Antibody design against a Bacillota ferredoxin domain

The target is a (2Fe-2S) ferredoxin domain-containing protein from Bacillota: MVIQVCIGSACHLKGSYEVIQTLKGLIITHGLEKKVTLQSSFCLGICGKSVSIKVDDQVLSLKPDEVVDFFEKNVLEVING

The starting antibody Fv, with heavy (HC) and light (LC) chains each numbered sequentially: VH: QVQLVQSGAEVKKPGASVKVSCKASGYTSDGNIMHWVRQAPGQGLEWMGRILVSLNITKYAPRLQDRVTMTRDTSTSTVYMELSSLRSEDTAVYYCASRVDRHLYWGQGTTVTVSS VL: DVVMTQSPLSLPVTLGQPASISCKSSQSLVNLNGRTLLNWFQQRPGQSPRRLIYQASNRSPGVPDRFSGSGSGTDFTLKISRVEAEDVGVYYCLQTNYTPFLFGQGTRLEIK

Folding the sequences together gives this model.
Amino acid sequence: MVIQVCIGSACHLKGSYEVIQTLKGLIITHGLEKKVTLQSSFCLGICGKSVSIKVDDQVLSLKPDEVVDFFEKNVLEVING
Amino acid sequence: QVQLVQSGAEVKKPGASVKVSCKASGYTSDGNIMHWVRQAPGQGLEWMGRILVSLNITKYAPRLQDRVTMTRDTSTSTVYMELSSLRSEDTAVYYCASRVDRHLYWGQGTTVTVSS
Amino acid sequence: DVVMTQSPLSLPVTLGQPASISCKSSQSLVNLNGRTLLNWFQQRPGQSPRRLIYQASNRSPGVPDRFSGSGSGTDFTLKISRVEAEDVGVYYCLQTNYTPFLFGQGTRLEIK
């Protein structure tokens, strides 16, 4: 699984640093460093109301306080079931 | 073997608080998400909230948000659920539950009785 | 909040006959990866709940193959192909696609 987080100026103001740090913590504490690749990108082609992220080939917007719920339902559920 | 062992039954008066513990054993992951679910006598299941143990990040059901607090002690692999301002309607069995790998484990339940 | 509606609420069944329980959600339970985050639980008298089905149709480890789940989107069904005496209890659906997580009201299965 590849997760890309937008670090462009607009996404930075919307909290991309917090999203990245929370995702890093979740990946490390769940032992998923070999199964989940976290990357940054300046342009994902879609600007939302929050931080733009890309999960494999899908783009979505994610607020910093939504990261734990996103991870449980879209990462842990897929990898662990 | 994974186990979730909860603290014993409690009897409380209205207006008091209760703190239920859930001790995890038999696995080595620090990154567990611990959920709490309760069941009043003869009623269905109600999700209360969850805690991401490793990062101490909580989310509570809106109906309980003002009265519930979840905490953890990573040194003892224990999670706590505290419910304040108890009412008779809080009489229930309280469960902790966690996903470990592809399995969902439940504690044995803790009966909390709120009576005058 | 997502509303979860189970039917029937009471289900008397003859031993050896099939049983079917419906669960409907007010919103789609399909996640980003196309997985349907609908679960089925069994609670036997005096016991903690046990997950039977996850992601709408997958049996949890150790669950007999007489239990099956189907459906997608908003309409779901739990089936027991041949009811056994040990199947007595209450069955709940649970959606985990949105917080707060919400259970259905429960379906009480009894042997007539």

Every structure and binding outcome described here comes from computational prediction, not measurement.

What happens with glutamate in place of HC Asp101 and lysine in place of LC Gln55? Predicted binding is much weaker than for the starting design. Asp101 only grazes the target, whereas Gln55, in CDR-L2, hydrogen-bonds to both the side chain and backbone of target Glu77. Lysine might seem a natural partner for that acid, but the variant cannot be placed reliably, so its contacts are unknown.

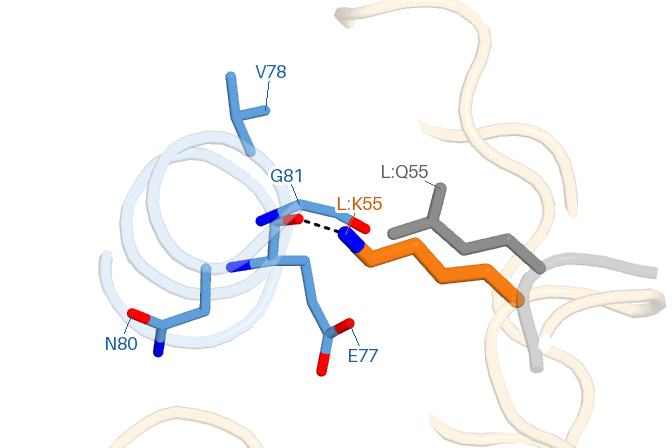
Lysine in place of LC Gln55 near target Glu77, with the old side chain gray, the new one orange and the target blue. Here and below, any dashes link polar atoms that lie close in one sampled model; the text follows the consensus of the predictions, so the two can differ.

What about methionine in place of LC Leu37? This is expected to hurt badly. The CDR-L1 leucine rests against target Lys73 and Glu77, and methionine yields no dependable model of the complex. A compact, branched side chain probably suits this spot better than a long, flexible one.

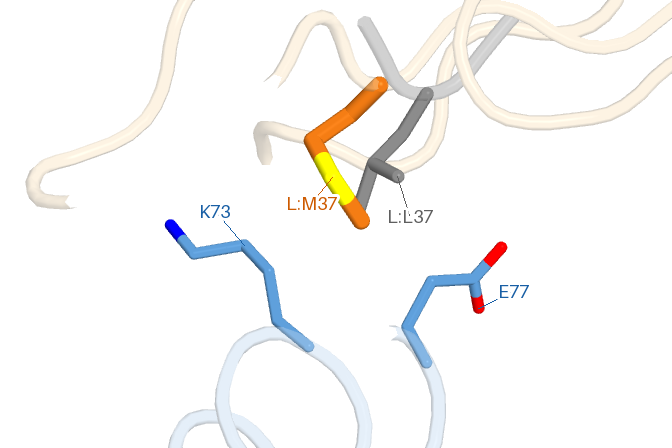
Methionine in place of LC Leu37, beside target Lys73 and Glu77.

How does CDR-H2 take tyrosine in place of HC Leu52 and glutamate in place of HC Leu55? Predicted binding weakens. Tyrosine keeps the leucine's contacts with target Leu26 and Val68 and reaches His30, while glutamate stays against Leu26 and hydrogen-bonds to Thr29. However, HC Arg50 leaves target Val68 and LC Gln55 loses a hydrogen bond to target Glu77, losses that may outweigh the gains.

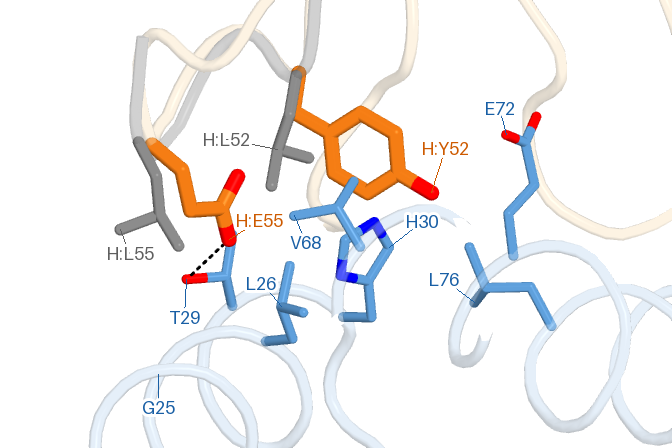
Tyrosine in place of HC Leu52 and glutamate in place of HC Leu55, near target Leu26, Thr29, His30 and Val68.

What comes of asparagine in place of HC Asp30 and tyrosine in place of LC Asn31? Predicted binding is about the same. HC position 30 stays peripheral. The tyrosine trades a hydrogen bond to the backbone of target Lys73 for packing against Lys73 and Asn74 and a bond to Asn74. Neighboring LC Leu32 loses part of its hold, perhaps cancelling any gain.

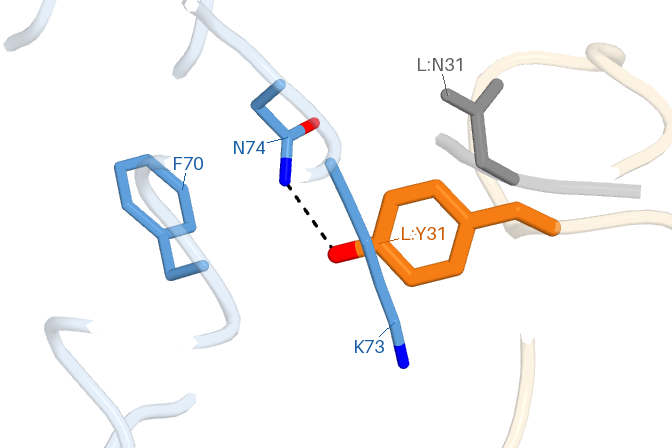
Tyrosine in place of LC Asn31, beside target Lys73 and Asn74.

Does leucine in place of HC Asn32 matter? It makes little predicted difference. The CDR-H1 asparagine only brushes target His30, and leucine finds no lasting partner, so the starting design remains the incumbent.

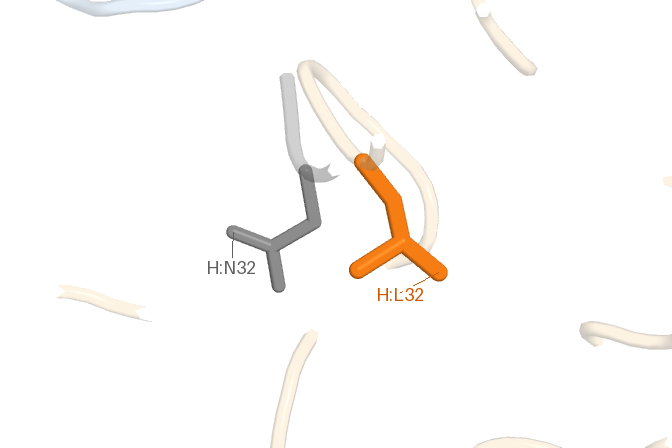
Leucine in place of HC Asn32, with no target residue close enough to draw.

What about glutamate in place of HC Asp101, now with isoleucine in place of LC Leu32? Predicted binding is stronger, and both replacements enter the incumbent. Position 101 still only skims target Asn80 and Gly81. Leucine touches target Val55, Gln58, Leu60 and Asn74, but isoleucine keeps just Leu60 in this model, while HC Asn32 gains a hydrogen bond to target Thr29. These contacts do not readily explain the improvement. Since the glutamate is tolerated here, LC Lys55 is the likelier culprit in the first step.

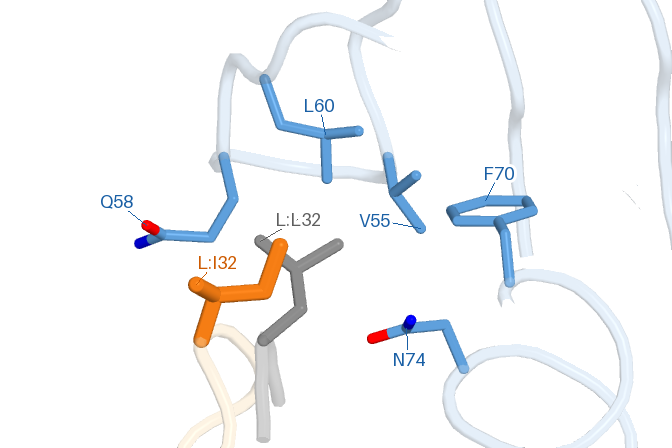
Isoleucine in place of LC Leu32, among target Val55, Gln58, Leu60 and Asn74.

How do tyrosine in place of HC His35 and glutamine in place of LC Asn97 fare? The pair is expected to hurt and is dropped. Tyrosine preserves the histidine's hydrogen bond to target Glu72 and adds packing. Glutamine, in CDR-L3, loses the bond that asparagine's backbone makes to target Lys73, and HC Asn32 lets go of target Thr29. Either larger side chain could be disturbing the fit.

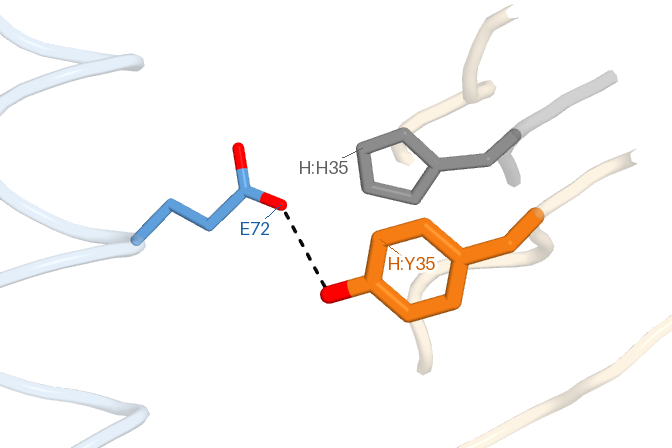
Tyrosine in place of HC His35, beside target Glu72.

What follows from threonine in place of HC Asp30 and methionine in place of HC Leu55? Predicted binding strengthens, and both are carried forward. Threonine makes no persistent contact, and methionine lies against target Thr22, as leucine does in the incumbent. The gains appear elsewhere: HC Ser29 and HC Asn32 engage target His30, and LC Thr99 hydrogen-bonds to target Asp69. The benefit may be indirect, and neither replacement can be credited alone.

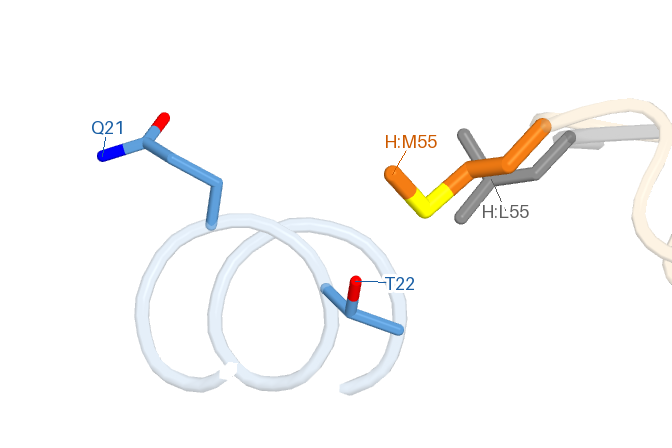
Methionine in place of HC Leu55, near target Gln21 and Thr22.

And isoleucine in place of HC Ser54 with arginine in place of LC Asn31? Predicted binding is far weaker, with no trustworthy arrangement of the complex. Serine sits at the edge of target Thr29, and asparagine bonds to the backbone of target Lys73. Arginine would bring positive charge close to that lysine, a possible cause, though the isoleucine could also be responsible.

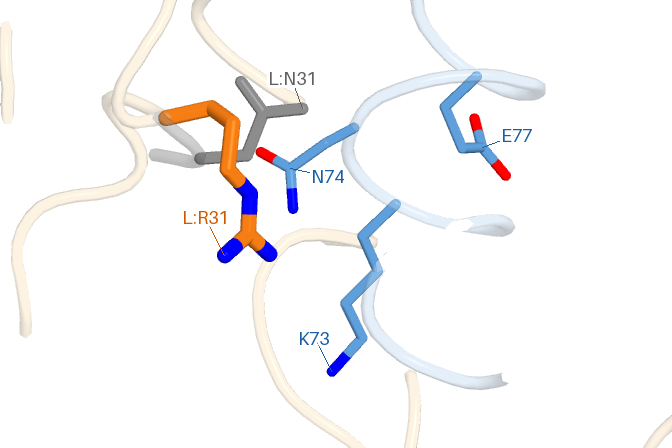
Arginine in place of LC Asn31, near target Lys73, Asn74 and Glu77.

What if there is alanine in place of HC Arg50 and tyrosine in place of HC Leu52? The combination is expected to hurt greatly, and its position on the target is uncertain. Arginine forms a salt bridge with target Asp69 and leans on Val68, and alanine is too short and uncharged to stand in for it. That loss is a plausible cause, although this tyrosine also appears in an earlier setback.

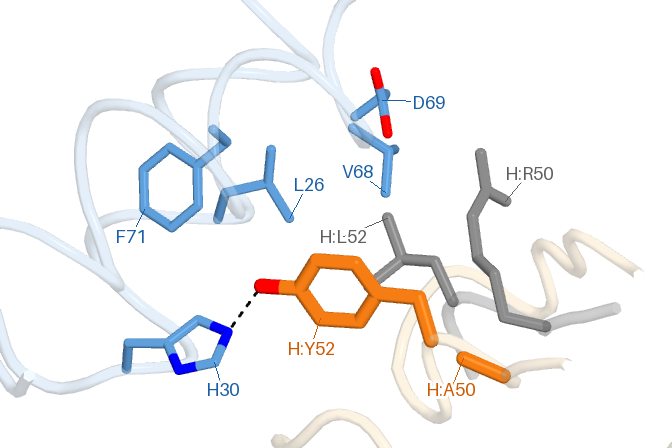
Alanine in place of HC Arg50 and tyrosine in place of HC Leu52, near target Leu26, Val68 and Asp69.

What do tryptophan in place of HC Leu52 and threonine in place of LC Ile32 do? Predicted binding falls sharply. Tryptophan adds target Thr22 and Gly25 to the leucine's contacts, but HC Met55 loses Thr22 and CDR-H1 loses contacts with target His30, suggesting that the ring displaces its neighbors. Isoleucine, which in the incumbent lies against target Gln58, Leu60 and Asn74, gives way to a smaller, polar residue that keeps only a backbone bond to Gln58. Either change could be costly.

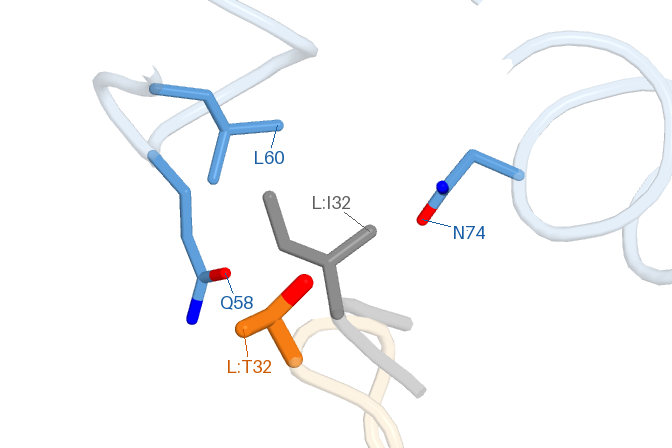
Threonine in place of LC Ile32, near target Gln58, Leu60 and Asn74.

What about glutamate in place of HC Leu52? This is expected to help, and it joins the incumbent. Glutamate retains the packing against target Leu26 and Val68 and adds a hydrogen bond to His30. HC Ser29 and HC Asn32 release that histidine, while HC Thr30, Gly31 and Ser54 form bonds to target Thr29. As the only replacement in this step, glutamate earns the credit, probably because its carbon stem covers the nonpolar patch while its carboxylate reaches the histidine.

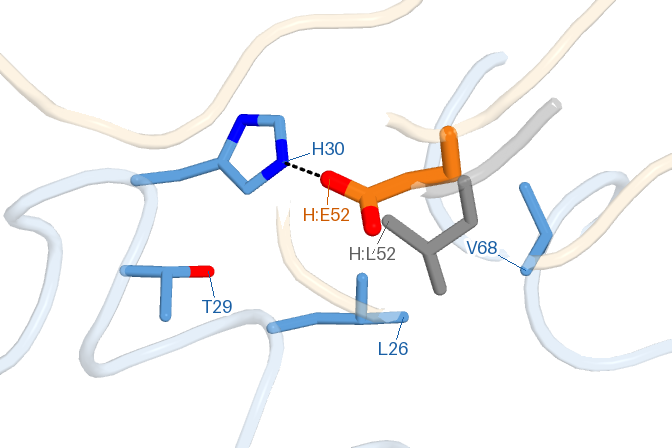
Glutamate in place of HC Leu52, among target Leu26, Thr29, His30 and Val68.

How about valine in place of HC Met55 and leucine in place of LC Asn33? Predicted binding holds level, and the incumbent stays. Methionine spans target Thr22, Gly25 and Leu26, whereas the shorter valine reaches only Leu26. Leucine gives up a hydrogen bond to the backbone of target Asn74 but packs against Val55, Asn74 and Val78. The losses and gains may balance.

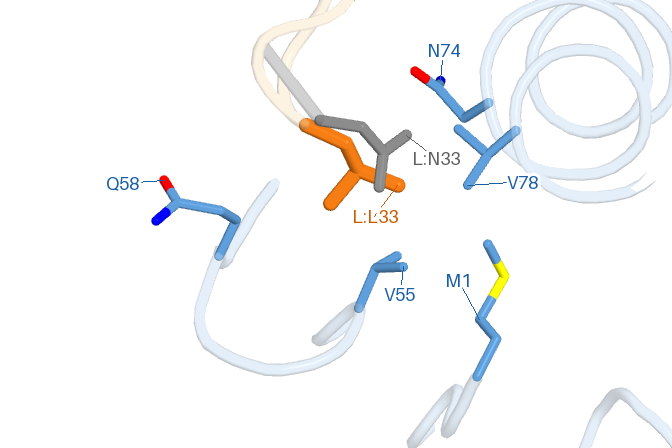
Leucine in place of LC Asn33, near target Val55, Asn74 and Val78.

What changes with lysine in place of HC Arg99 and serine in place of LC Asn97? Predicted binding scarcely moves, so neither is kept. Lysine maintains the CDR-H3 salt bridge to target Glu77, suggesting that charge matters more than arginine's shape. Serine retains the bond to target Lys73, which comes from the binder's backbone and needs no asparagine side chain.

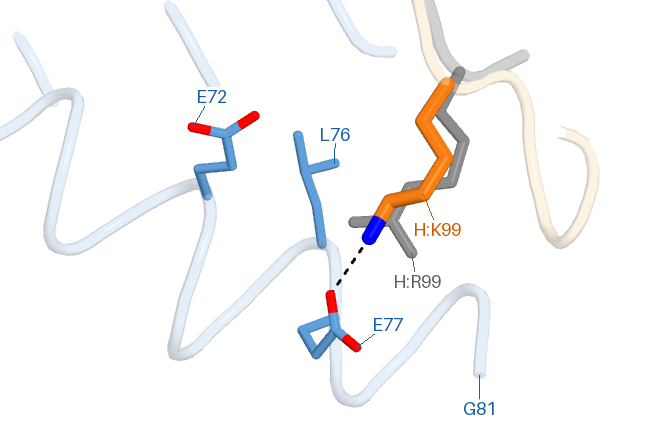
Lysine in place of HC Arg99, near target Glu72 and Glu77.

What is the effect of isoleucine in place of both HC Ser29 and LC Asn33? They are expected neither to help nor to hurt. HC position 29 goes from slight contact to none that lasts. LC Ile33 stays against target Val78 without the asparagine's bond to target Asn74, again suggesting that this bond is dispensable.

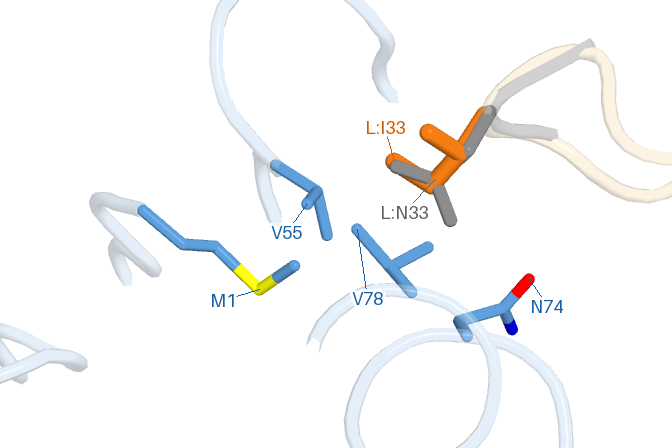
Isoleucine in place of LC Asn33, near target Asn74 and Val78.

How does threonine in place of LC Tyr54 fare? Predicted binding is essentially unchanged. The framework tyrosine rests on Gly81 at the target's very end, which threonine hardly reaches, so this contact seems to contribute little.

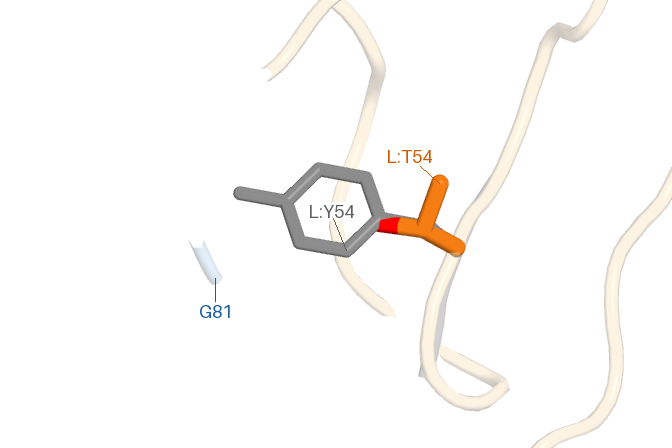
Threonine in place of LC Tyr54, near target Gly81.

What about aspartate in place of HC Ser29 and serine in place of HC Arg102? Predicted binding stays much as it is. Old and new residues alike only graze the target, at Thr29 and Asn80 respectively, which probably explains why altering their charge does so little.

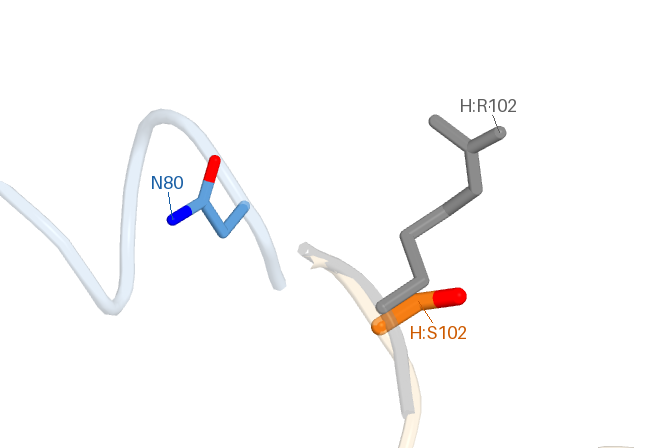
Serine in place of HC Arg102, near target Asn80.

The best design overall is the incumbent, with much stronger predicted binding than the start and a confidently modelled interface. It carries HC Thr30, Glu52, Met55 and Glu101, together with LC Ile32.

Its sequence is: VH: QVQLVQSGAEVKKPGASVKVSCKASGYTSTGNIMHWVRQAPGQGLEWMGRIEVSMNITKYAPRLQDRVTMTRDTSTSTVYMELSSLRSEDTAVYYCASRVERHLYWGQGTTVTVSS VL: DVVMTQSPLSLPVTLGQPASISCKSSQSLVNINGRTLLNWFQQRPGQSPRRLIYQASNRSPGVPDRFSGSGSGTDFTLKISRVEAEDVGVYYCLQTNYTPFLFGQGTRLEIK

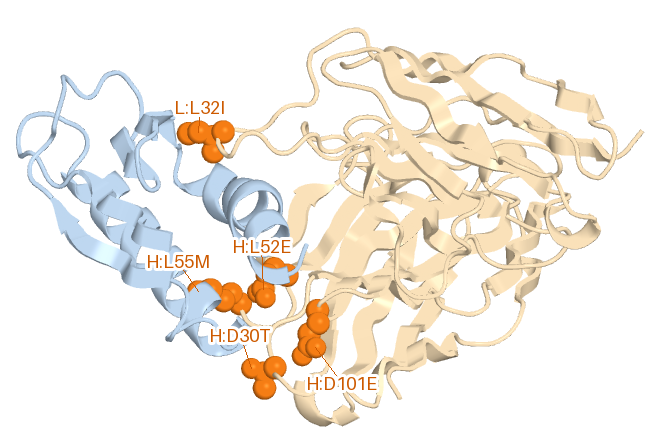
The final complex, with the target pale blue, the binder pale orange and side chains that differ from the start as orange spheres.

What, then, does this target want? On the helical surface around target Leu26, His30 and Val68, the predictions favor a side chain at HC 52 that both packs and accepts a hydrogen bond, as glutamate does, with a nonpolar neighbor at HC 55. They favor keeping positive charges opposite the target's acids: HC Arg50 and HC Lys59 for Asp69, and arginine or lysine at HC 99 for Glu77. The favored design also keeps hydrogen bonds from HC His35 to target Glu72, LC Gln55 to target Glu77, and the LC 97 backbone to target Lys73. Branched nonpolar residues suit the light chain's contacts, with LC Leu37 against target Lys73 and Glu77 and LC Ile32 against target Leu60. HC 29, HC 102, LC 33 and LC 54 appear tolerant.

The predictions most directly disfavor methionine at LC 37. Aromatic rings at HC 52, alanine at HC 50, lysine at LC 55, arginine at LC 31 and threonine at LC 32 also look best avoided, though each is seen only alongside another replacement.